Side-chain substitutions in a minibinder against 2-C-methyl-D-erythritol 2,4-cyclodiphosphate synthase

A lysine in a surface loop marked the chosen site on bacterial 2-C-methyl-D-erythritol 2,4-cyclodiphosphate synthase, an enzyme of isoprenoid precursor synthesis. Near it lay a helix bearing a run of leucines and a second loop with two consecutive arginines.

The target sequence was: MRIGTGYDLHRLVKGRRLVLGGVALPFEKGLDGHSDADVLVHAVCDALLGAAGLGDIGDHFPDTDARFKGVSSLLLLTETGRMLKEKGFFVVNIDATVLAQAPKLGAHKAAMAANMATALGIDAACVNVKATTTEGLDAVGRGEAMAAMSVALIIEEEARDSRGQGAG

The 77-residue minibinder started as: MDFSRARLFFRGLRENAEYDPSITAQDVLNQLEFMGKALRVYDLETAEFVKDFVEEAKAAGKTPKEILEEFQKKIKQ

The predicted pose of the binder on its target:
């Protein structure tokens, strides 16, 4: 079994859509970035890549590549999942937290989890989404940014096959 | 054929293209092509459908709006 962590932060700016976990949210600002800037999905991509030893999101989806201009980050997540499957890994579960002062995210967490589970081809019960403020502190608390963090657990297919070599 | 992933990804693509008028027909086709490639390990039948759609749309010289509308019709069930 292998674990990875991910962390991402994007500026909140006027003139951008706010997309989190593939859910477009009504709000006066959105996240700035080359893709749709879905900070939650980006953190999950980083966690999965880290668990697999494949580097980070920037190594695979650089901001300089026109193919990713305006792309749905859920598609980046699907490609990340494909890369893991190609290397013989399976995603076990994901736990993720969005750090945001506003808007309130509670009503949308189930849809975010379902979208990410669909993108990875895993059961929705294997993806958990949490949300918290920073109590009005820092850039997040001042409404200047949002952040996300994630942990992912993956299992190596070949490790399952070696089980018969144990002391039994 | 199960289009659930394709519909999910396409919703994001359509929303982004509506929001950003600088997105070209080539941008839309590149993202659909990327979608098809990513889908191959999950749903080969859908991946081949997307690949064929992209090839046909390239040959026809369609606008971004035409490509988006036609793809949506094909994956709507």
């Amino acid at each position: 079994m292998r674990i990875g962590t991910g962390y991402d932060l994007h500026r909140l700016v006027k003139g951008r859509r706010l997309v989190l976990g593939g859910v477009a949210l009504p709000f006066e600002k959105g996240l700035d970035g080359h893709s749709d800037a879905d900070v939650l999905v980006h953190a999950v991509c980083d966690a999965l890549l880290g668990a697999a030893g494949l580097g980070d999101i920037g190594d695979h989806f650089p901001d300089t590549d026109a193919r990713f201009k305006g792309v749905s980050s859920l598609l980046l997540l699907t490609e990340t999942g494909r890369m893991l499957k190609e290397k013989g890994f399976f995603v076990v579960n994901i736990d993720a937290t969005v750090l945001a002062q506003a808007p309130k995210l509670g009503a949308h967490k189930a849809a975010m989890a379902a979208n990410m589970a669909t993108a990875l081809g895993i059961d929705a019960a294997c993806v958990n989404v949490k949300a918290t403020t920073t109590e009005g502190l820092d850039a997040v608390g001042r409404g200047e940014a949002m952040a996300a963090m994630s942990v992912a657990l993956i299992i190596e297919e070949e490790a399952r096959d070696s089980r018969g070599q144990g002391a039994g | 054929m199960d289009f659930s992933r394709a519909r999910l990804f396409f919703r994001g693509l359509r929303e982004n293209a509506e929001y950003d008028p600088s997105i070209t027909a080539q941008d839309v086709l590149n993202q659909l092509e990327f979608m098809g490639k990513a889908l191959r390990v999950y749903d080969l039948e859908t991946a081949e459908f997307v690949k064929d759609f992209v090839e046909e749309a390239k040959a026809a010289g369609k606008t971004p709006k035409e490509i988006l509308e036609e793809f949506q019709k094909k994956i709507k069930q």

All structures and binding effects described here were predicted by computation, and none was measured.

In the starting model, the binder's first helix ran from target T118, past L74, to the loop carrying R16 and R17. Its connecting loop met the lysine, target K69, and its second helix followed the target helix from L75 to K85. Each variant was made from the working design, the best sequence up to that point, and compared with it.

The substitution Y19A, in the binder's first helix, was predicted to be tolerated, with computed binding about unchanged. The tyrosine had lain against target G15, R16 and R17 and hydrogen-bonded to the backbone of G15 and R16. Alanine touched only R17, and binder N16 lost its packing against target G70. The ring's contacts apparently brought little net benefit. The starting sequence remained the working design.

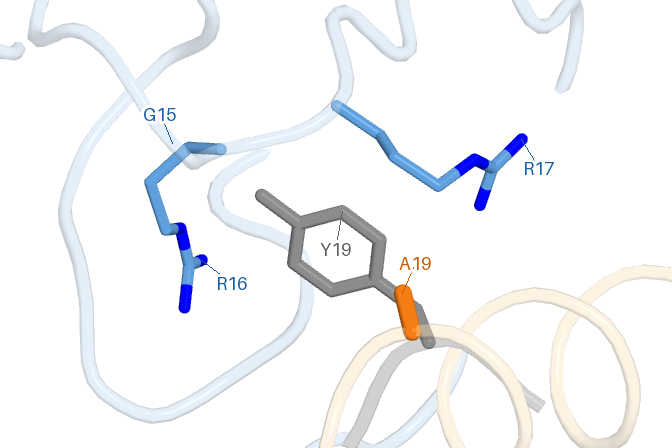
Binder Y19A beside target G15, R16 and R17, with the old side chain in gray, the new one in orange and target residues in blue. Dashes in these pictures mark polar contacts in a single prediction; the text goes by what most predictions agree on, which may be fewer bonds.

The next variant combined Y19F with V41G in the second helix, and computed binding went up sharply. Phenylalanine still covered target G15, R16 and R17, but without a hydroxyl it gave up the backbone hydrogen bonds. Binder V41 had rested against target R82 and K85, whereas glycine made a hydrogen bond from its own backbone to K85. Neighboring binder Y42 gained a hydrogen bond to the backbone of target T78. Removing the valine may have let the helix settle more favorably, although this variant alone could not divide the credit. Both substitutions entered the working design.

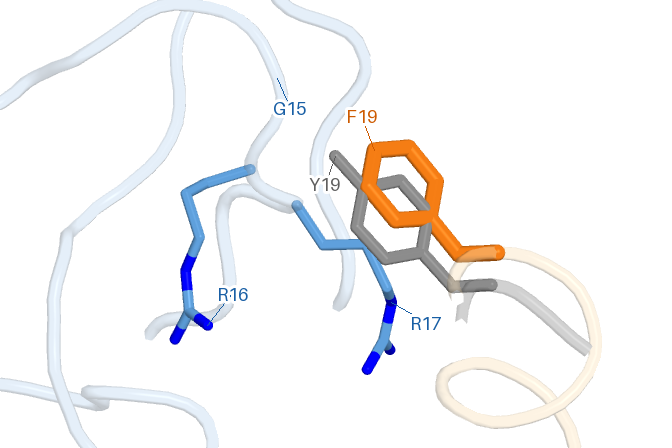
Binder Y19F shown with target G15, R16 and R17.

R5W, in the first helix, was predicted to be severely damaging. The arginine had packed against target T118 and hydrogen-bonded to its backbone. Tryptophan spread over target T78, T118, A119 and G121 but made no such bond. Broader contact seemed a poor exchange for a flexible donor able to reach a backbone carbonyl, and R5 was retained.

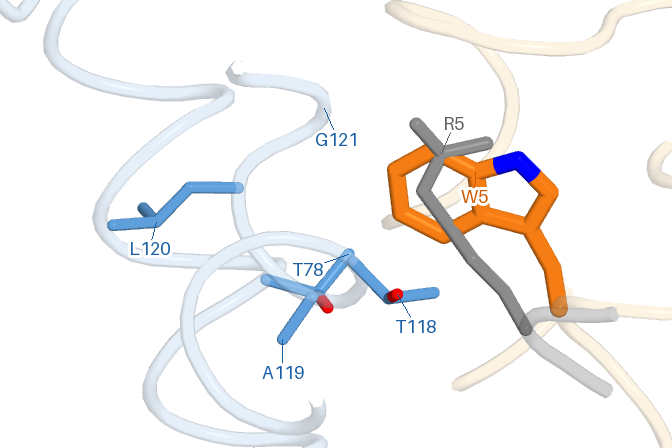
Binder R5W with target T78, T118, A119, L120 and G121.

With Q31N, in the second helix, computed binding went up. Asparagine, shorter by one methylene group, preserved both the hydrogen bond to the backbone of target K69 and the packing against V71. The new contact appeared elsewhere, as the backbone of binder S22 gained a hydrogen bond to target K69. The shorter amide may have allowed the binder and target loops to fit together better. N31 was carried forward.

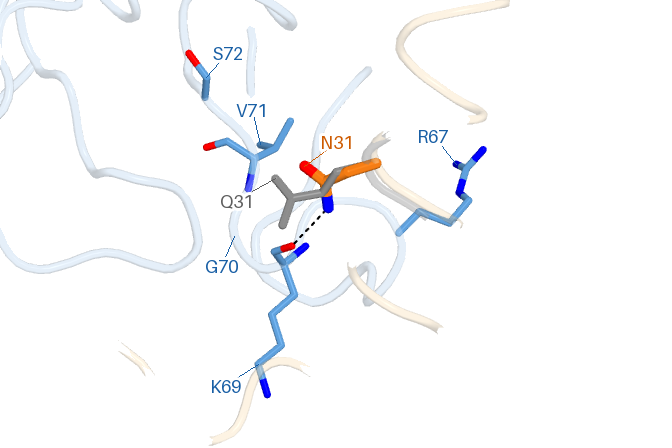
Binder Q31N beside target loop residues R67, K69, G70, V71 and S72.

When S22Q in the connecting loop was paired with D27E in the second helix, computed binding went down steeply. Serine had hydrogen-bonded to target K69 through both side chain and backbone, but glutamine found no lasting partner. Glutamate at position 27 preserved the aspartate's packing and salt bridge with K69. In addition, binder N16 lost a hydrogen bond to target R17, and binder K37 came near the similarly charged target R67. Loss of the serine's bonds was a plausible cause, though the two substitutions were not separated. Neither was kept.

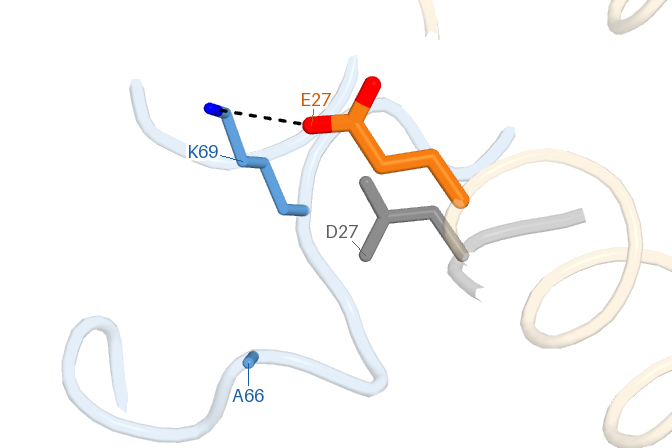
Binder D27E shown with target A66 and K69.

K37H, in the second helix, left computed binding about level. The lysine had stood close to the positive charge of target R82, and histidine instead hydrogen-bonded to E79 and R82. Binder F9 and L13 also gained packing. However, binder S22 and N31 each lost hydrogen bonding to target K69, and binder F34 drew away from target F61. Gains and losses may have cancelled, and the working design kept K37.

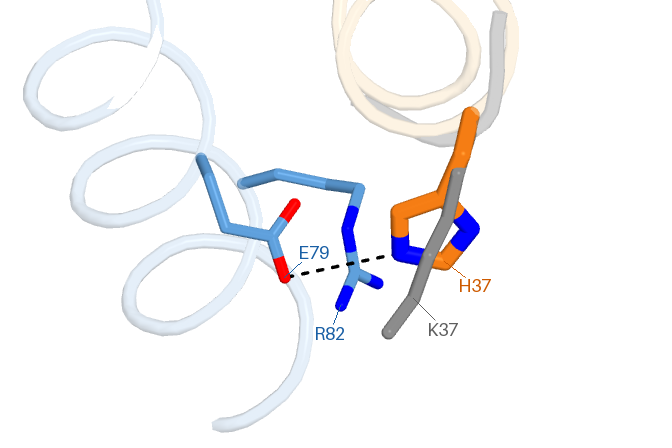
Binder K37H opposite target E79 and R82.

One position along, A38H was predicted to be strongly damaging. Histidine packed against target E79, just as alanine had. Some packing was gained elsewhere, but binder R5 no longer rested on target T118, and target K69 lost a hydrogen bond from binder S22 and packing from binder D27. These distant changes suggested that a bulky ring between the helices shifted the binder as a whole. Alanine stayed.

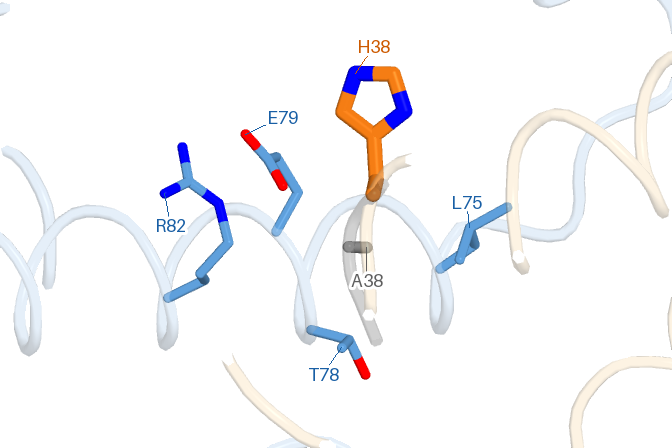
Binder A38H facing target L75, T78, E79 and R82.

Computed binding went down with Y42H, farther along the second helix. Tyrosine had nestled among target T78, R82, K85 and L120 while hydrogen-bonding to the backbone of T78 and R82. Histidine retained only the bond to T78. The smaller, more polar ring probably could not fill the space lined by the leucine and the aliphatic stems of the basic residues, and it was not adopted.

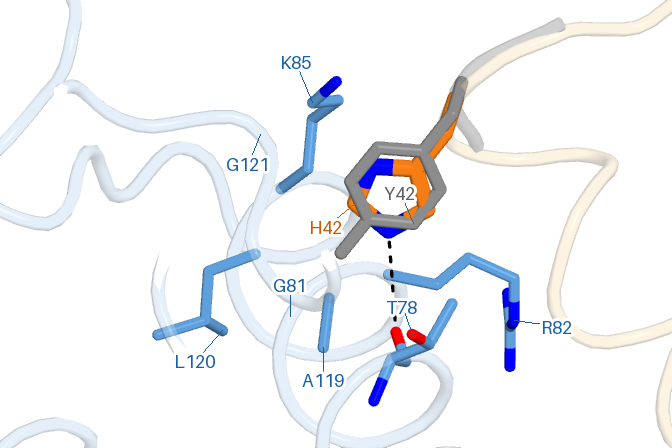
Binder Y42H among target residues including T78, R82, K85 and L120.

F19W was predicted to be tolerated, with no clear gain. Tryptophan lay against target R16 and R17, as phenylalanine had, but no longer touched G15. Together with the alanine variant, this suggested that the target's arginine loop was fairly indifferent to side-chain size here. F19 remained in the working design.

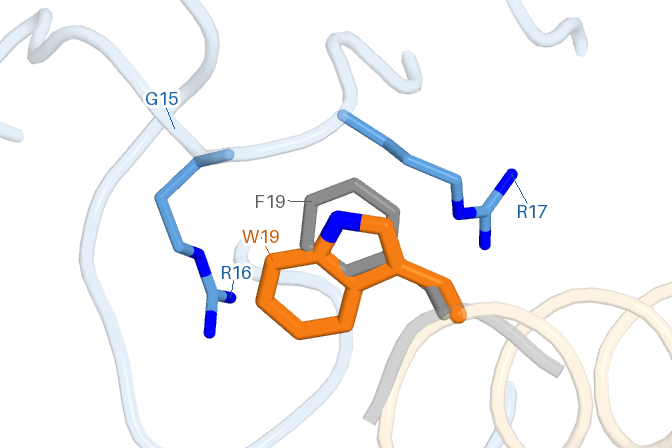
Binder F19W next to target G15, R16 and R17.

The charge reversal K37D made little difference to computed binding. It removed a positive charge from the neighborhood of target R82, which might have been expected to help, but the aspartate only grazed that arginine and formed no salt bridge. Water screens exposed charges, so the original repulsion may have been small. The substitution was set aside.

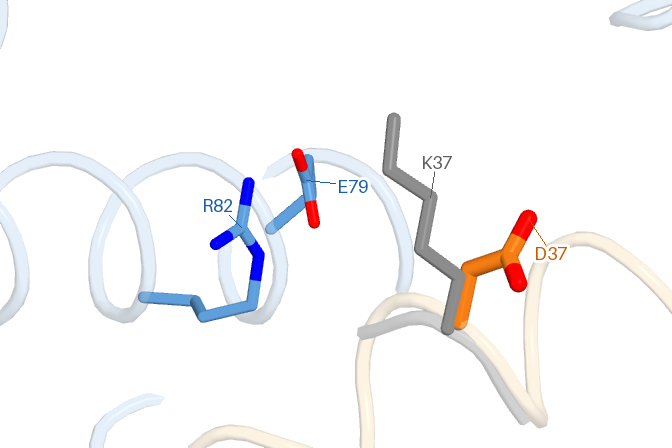
Binder K37D shown with target E79 and R82.

With D27A, computed binding went down by a large margin. Aspartate had packed against target K69 and formed a salt bridge with it, whereas alanine made no persistent contact with the target. The backbone hydrogen bond from binder S22 to K69 disappeared too. The carboxylate may therefore have both paired with the lysine and positioned it for the binder's loop. D27 was retained.

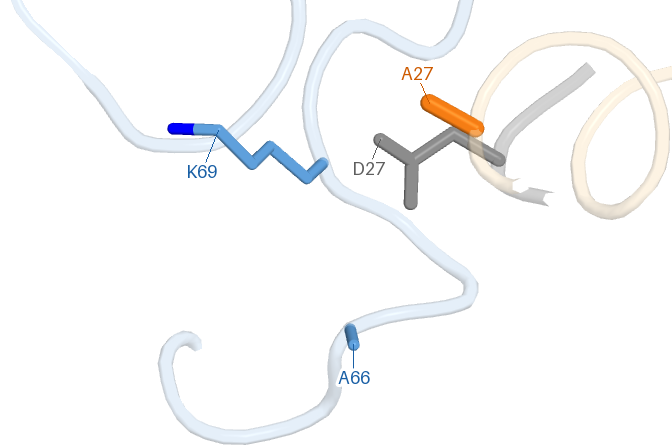
Binder D27A beside target A66 and K69.

F9L, in the first helix, was predicted to be advantageous. Leucine covered the same target residues as phenylalanine, namely L74, L75 and T78. Elsewhere, binder R5 gained packing against target A119, binder I23 met target G70, and binder N16 hydrogen-bonded to the backbone of target V71, although binder G41 lost its bond to target K85. A smaller hydrophobic side chain may have seated the helix better while still covering the leucine patch. L9 joined the working design.

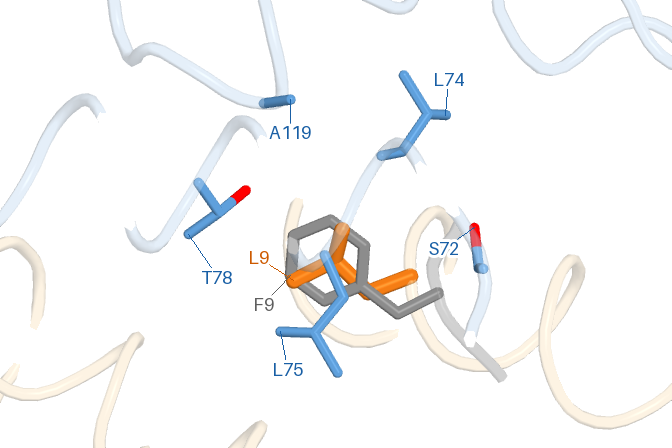
Binder F9L with target S72, L74, L75, T78 and A119.

E15D, also in the first helix, left computed binding essentially where it was. Glutamate had formed a salt bridge with target R17, which the shorter aspartate scarcely reached, while binder A38 picked up contact with target T78. This ion pair appeared to matter much less than the contact between binder D27 and target K69. The working design kept E15.

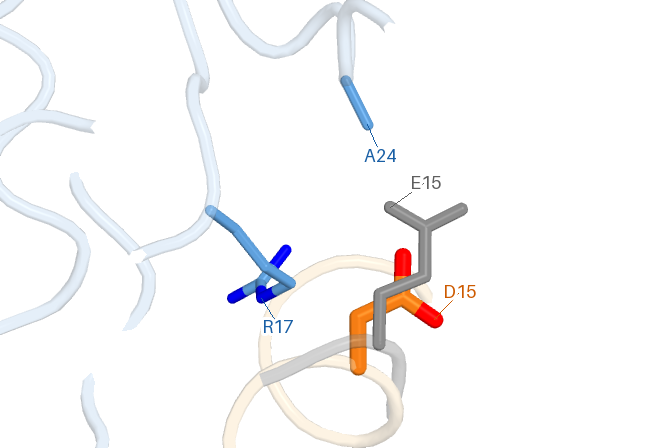
Binder E15D near target R17 and A24.

The double substitution R5Y and Y42S was predicted to be highly damaging. Tyrosine at position 5 lay against target T118 and A119 and hydrogen-bonded to the backbone of A119, replacing the arginine's bond to T118. Serine at position 42 held none of the former contacts with target T78, R82, K85 and L120. Binder L9 and I23 also lost packing. Since each position had already been sensitive to a single substitution, both could have contributed, and neither change was kept.

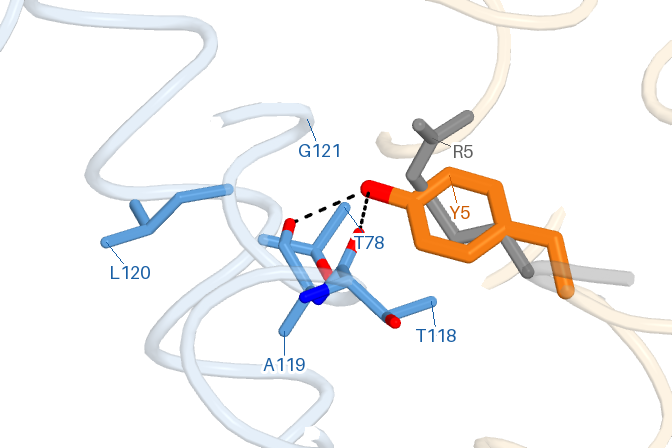
Binder R5Y shown with target T78, T118, A119, L120 and G121.

Another variant joined D27L to A38I, and computed binding went far down. Aspartate 27, which in this working design packed against target K69 without a clear salt bridge, gave way to a leucine that touched the lysine but offered no opposite charge. Isoleucine 38 reached target L75 and T78 as well as E79. Among the accompanying shifts, binder N16 lost its bond to target V71, and the backbone of binder S22 lost its bond to K69. Lost charge and added bulk both fitted earlier results, but their shares were unknown. The pair was discarded.

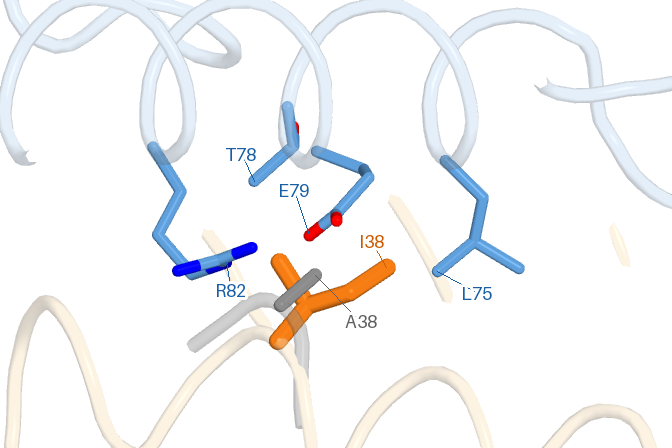
Binder A38I opposite target L75, T78, E79 and R82.

F19Y restored the starting residue and was predicted to be tolerated, neither helping nor hurting appreciably. Tyrosine hydrogen-bonded to the backbone of target G15, R16 and R17 and kept the phenylalanine's packing against the arginines. Such bonds may only have repaid the cost of taking polar groups out of water. The result also pointed to V41G as the likelier source of the earlier joint gain, although the surrounding sequence had since changed. F19 stayed.

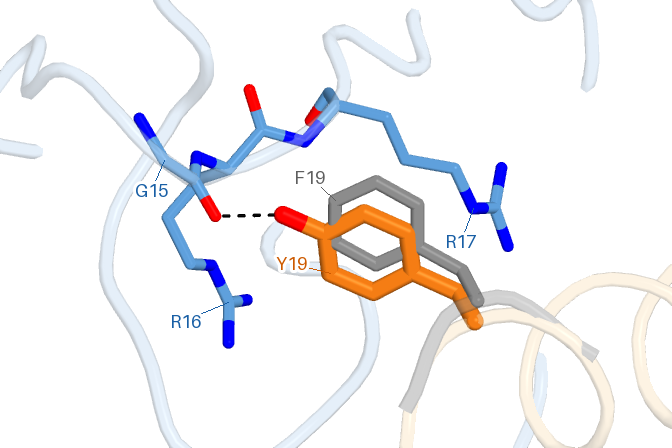
Binder F19Y alongside target G15, R16 and R17.

With N16E, in the first helix, computed binding held roughly steady. Asparagine had hydrogen-bonded to target R17 and to the backbone of G70 and V71. Glutamate instead formed salt bridges with target R16 and R17 and lay against D36 and G70, while binder I23 lost contact with G70. One polar network seemed to have replaced another of similar worth, and N16 was retained.

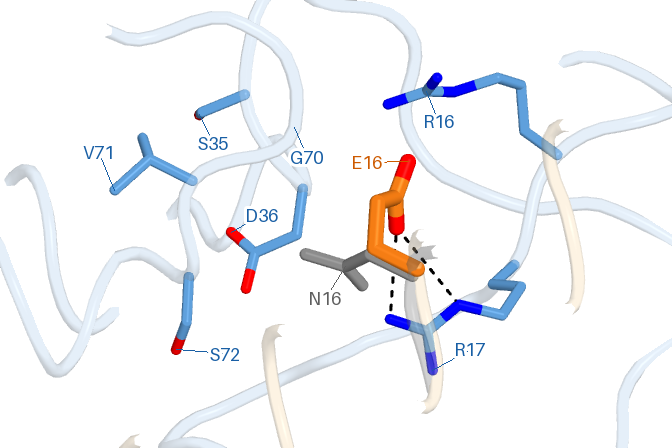
Binder N16E among target residues including R16, R17, D36, G70 and V71.

The best design overall carried Y19F, V41G, Q31N and F9L. Its computed binding was far above that of the start, and its interface was predicted with confidence.

Its sequence was: MDFSRARLLFRGLRENAEFDPSITAQDVLNNLEFMGKALRGYDLETAEFVKDFVEEAKAAGKTPKEILEEFQKKIKQ

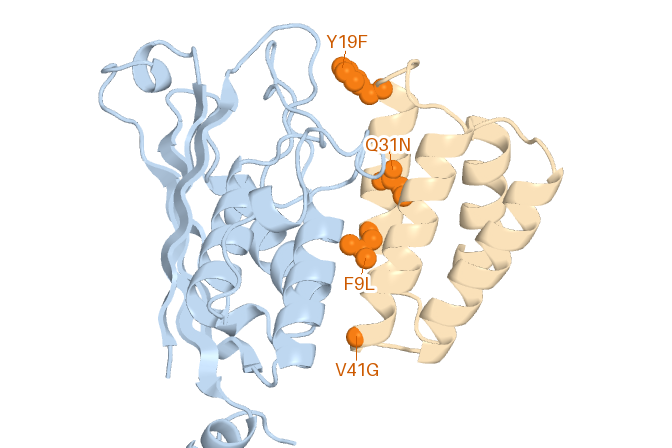
The whole final complex, with the target in pale blue, the binder in pale orange and side chains that differ from the start as orange spheres.

Taken together, the predictions favored a binder that covered target L74, L75 and L76 with hydrophobic side chains and surrounded them with well-placed polar contacts. Binder L8, L9, F34 and M35 formed that center. Of these, only position 9 was varied, and leucine was preferred to phenylalanine. At target K69, the favored arrangement was serine at binder position 22, aspartate at 27 and the short amide of asparagine at 31. Across the site, the models favored arginine at position 5 to reach the backbone of target T118, and tyrosine at 42 to fill the space among target T78, R82, K85 and L120.

Where the second helix faced the target, the predictions favored small residues: alanine at 38 and probably glycine at 41. Binder positions 15, 16, 19 and 37 accepted the single substitutions tried with little effect. The changes to avoid were aromatic replacement of R5, shrinking Y42, removing the acid at 27, adding bulk at 38 and probably lengthening S22, even when the new side chain touched more of the target.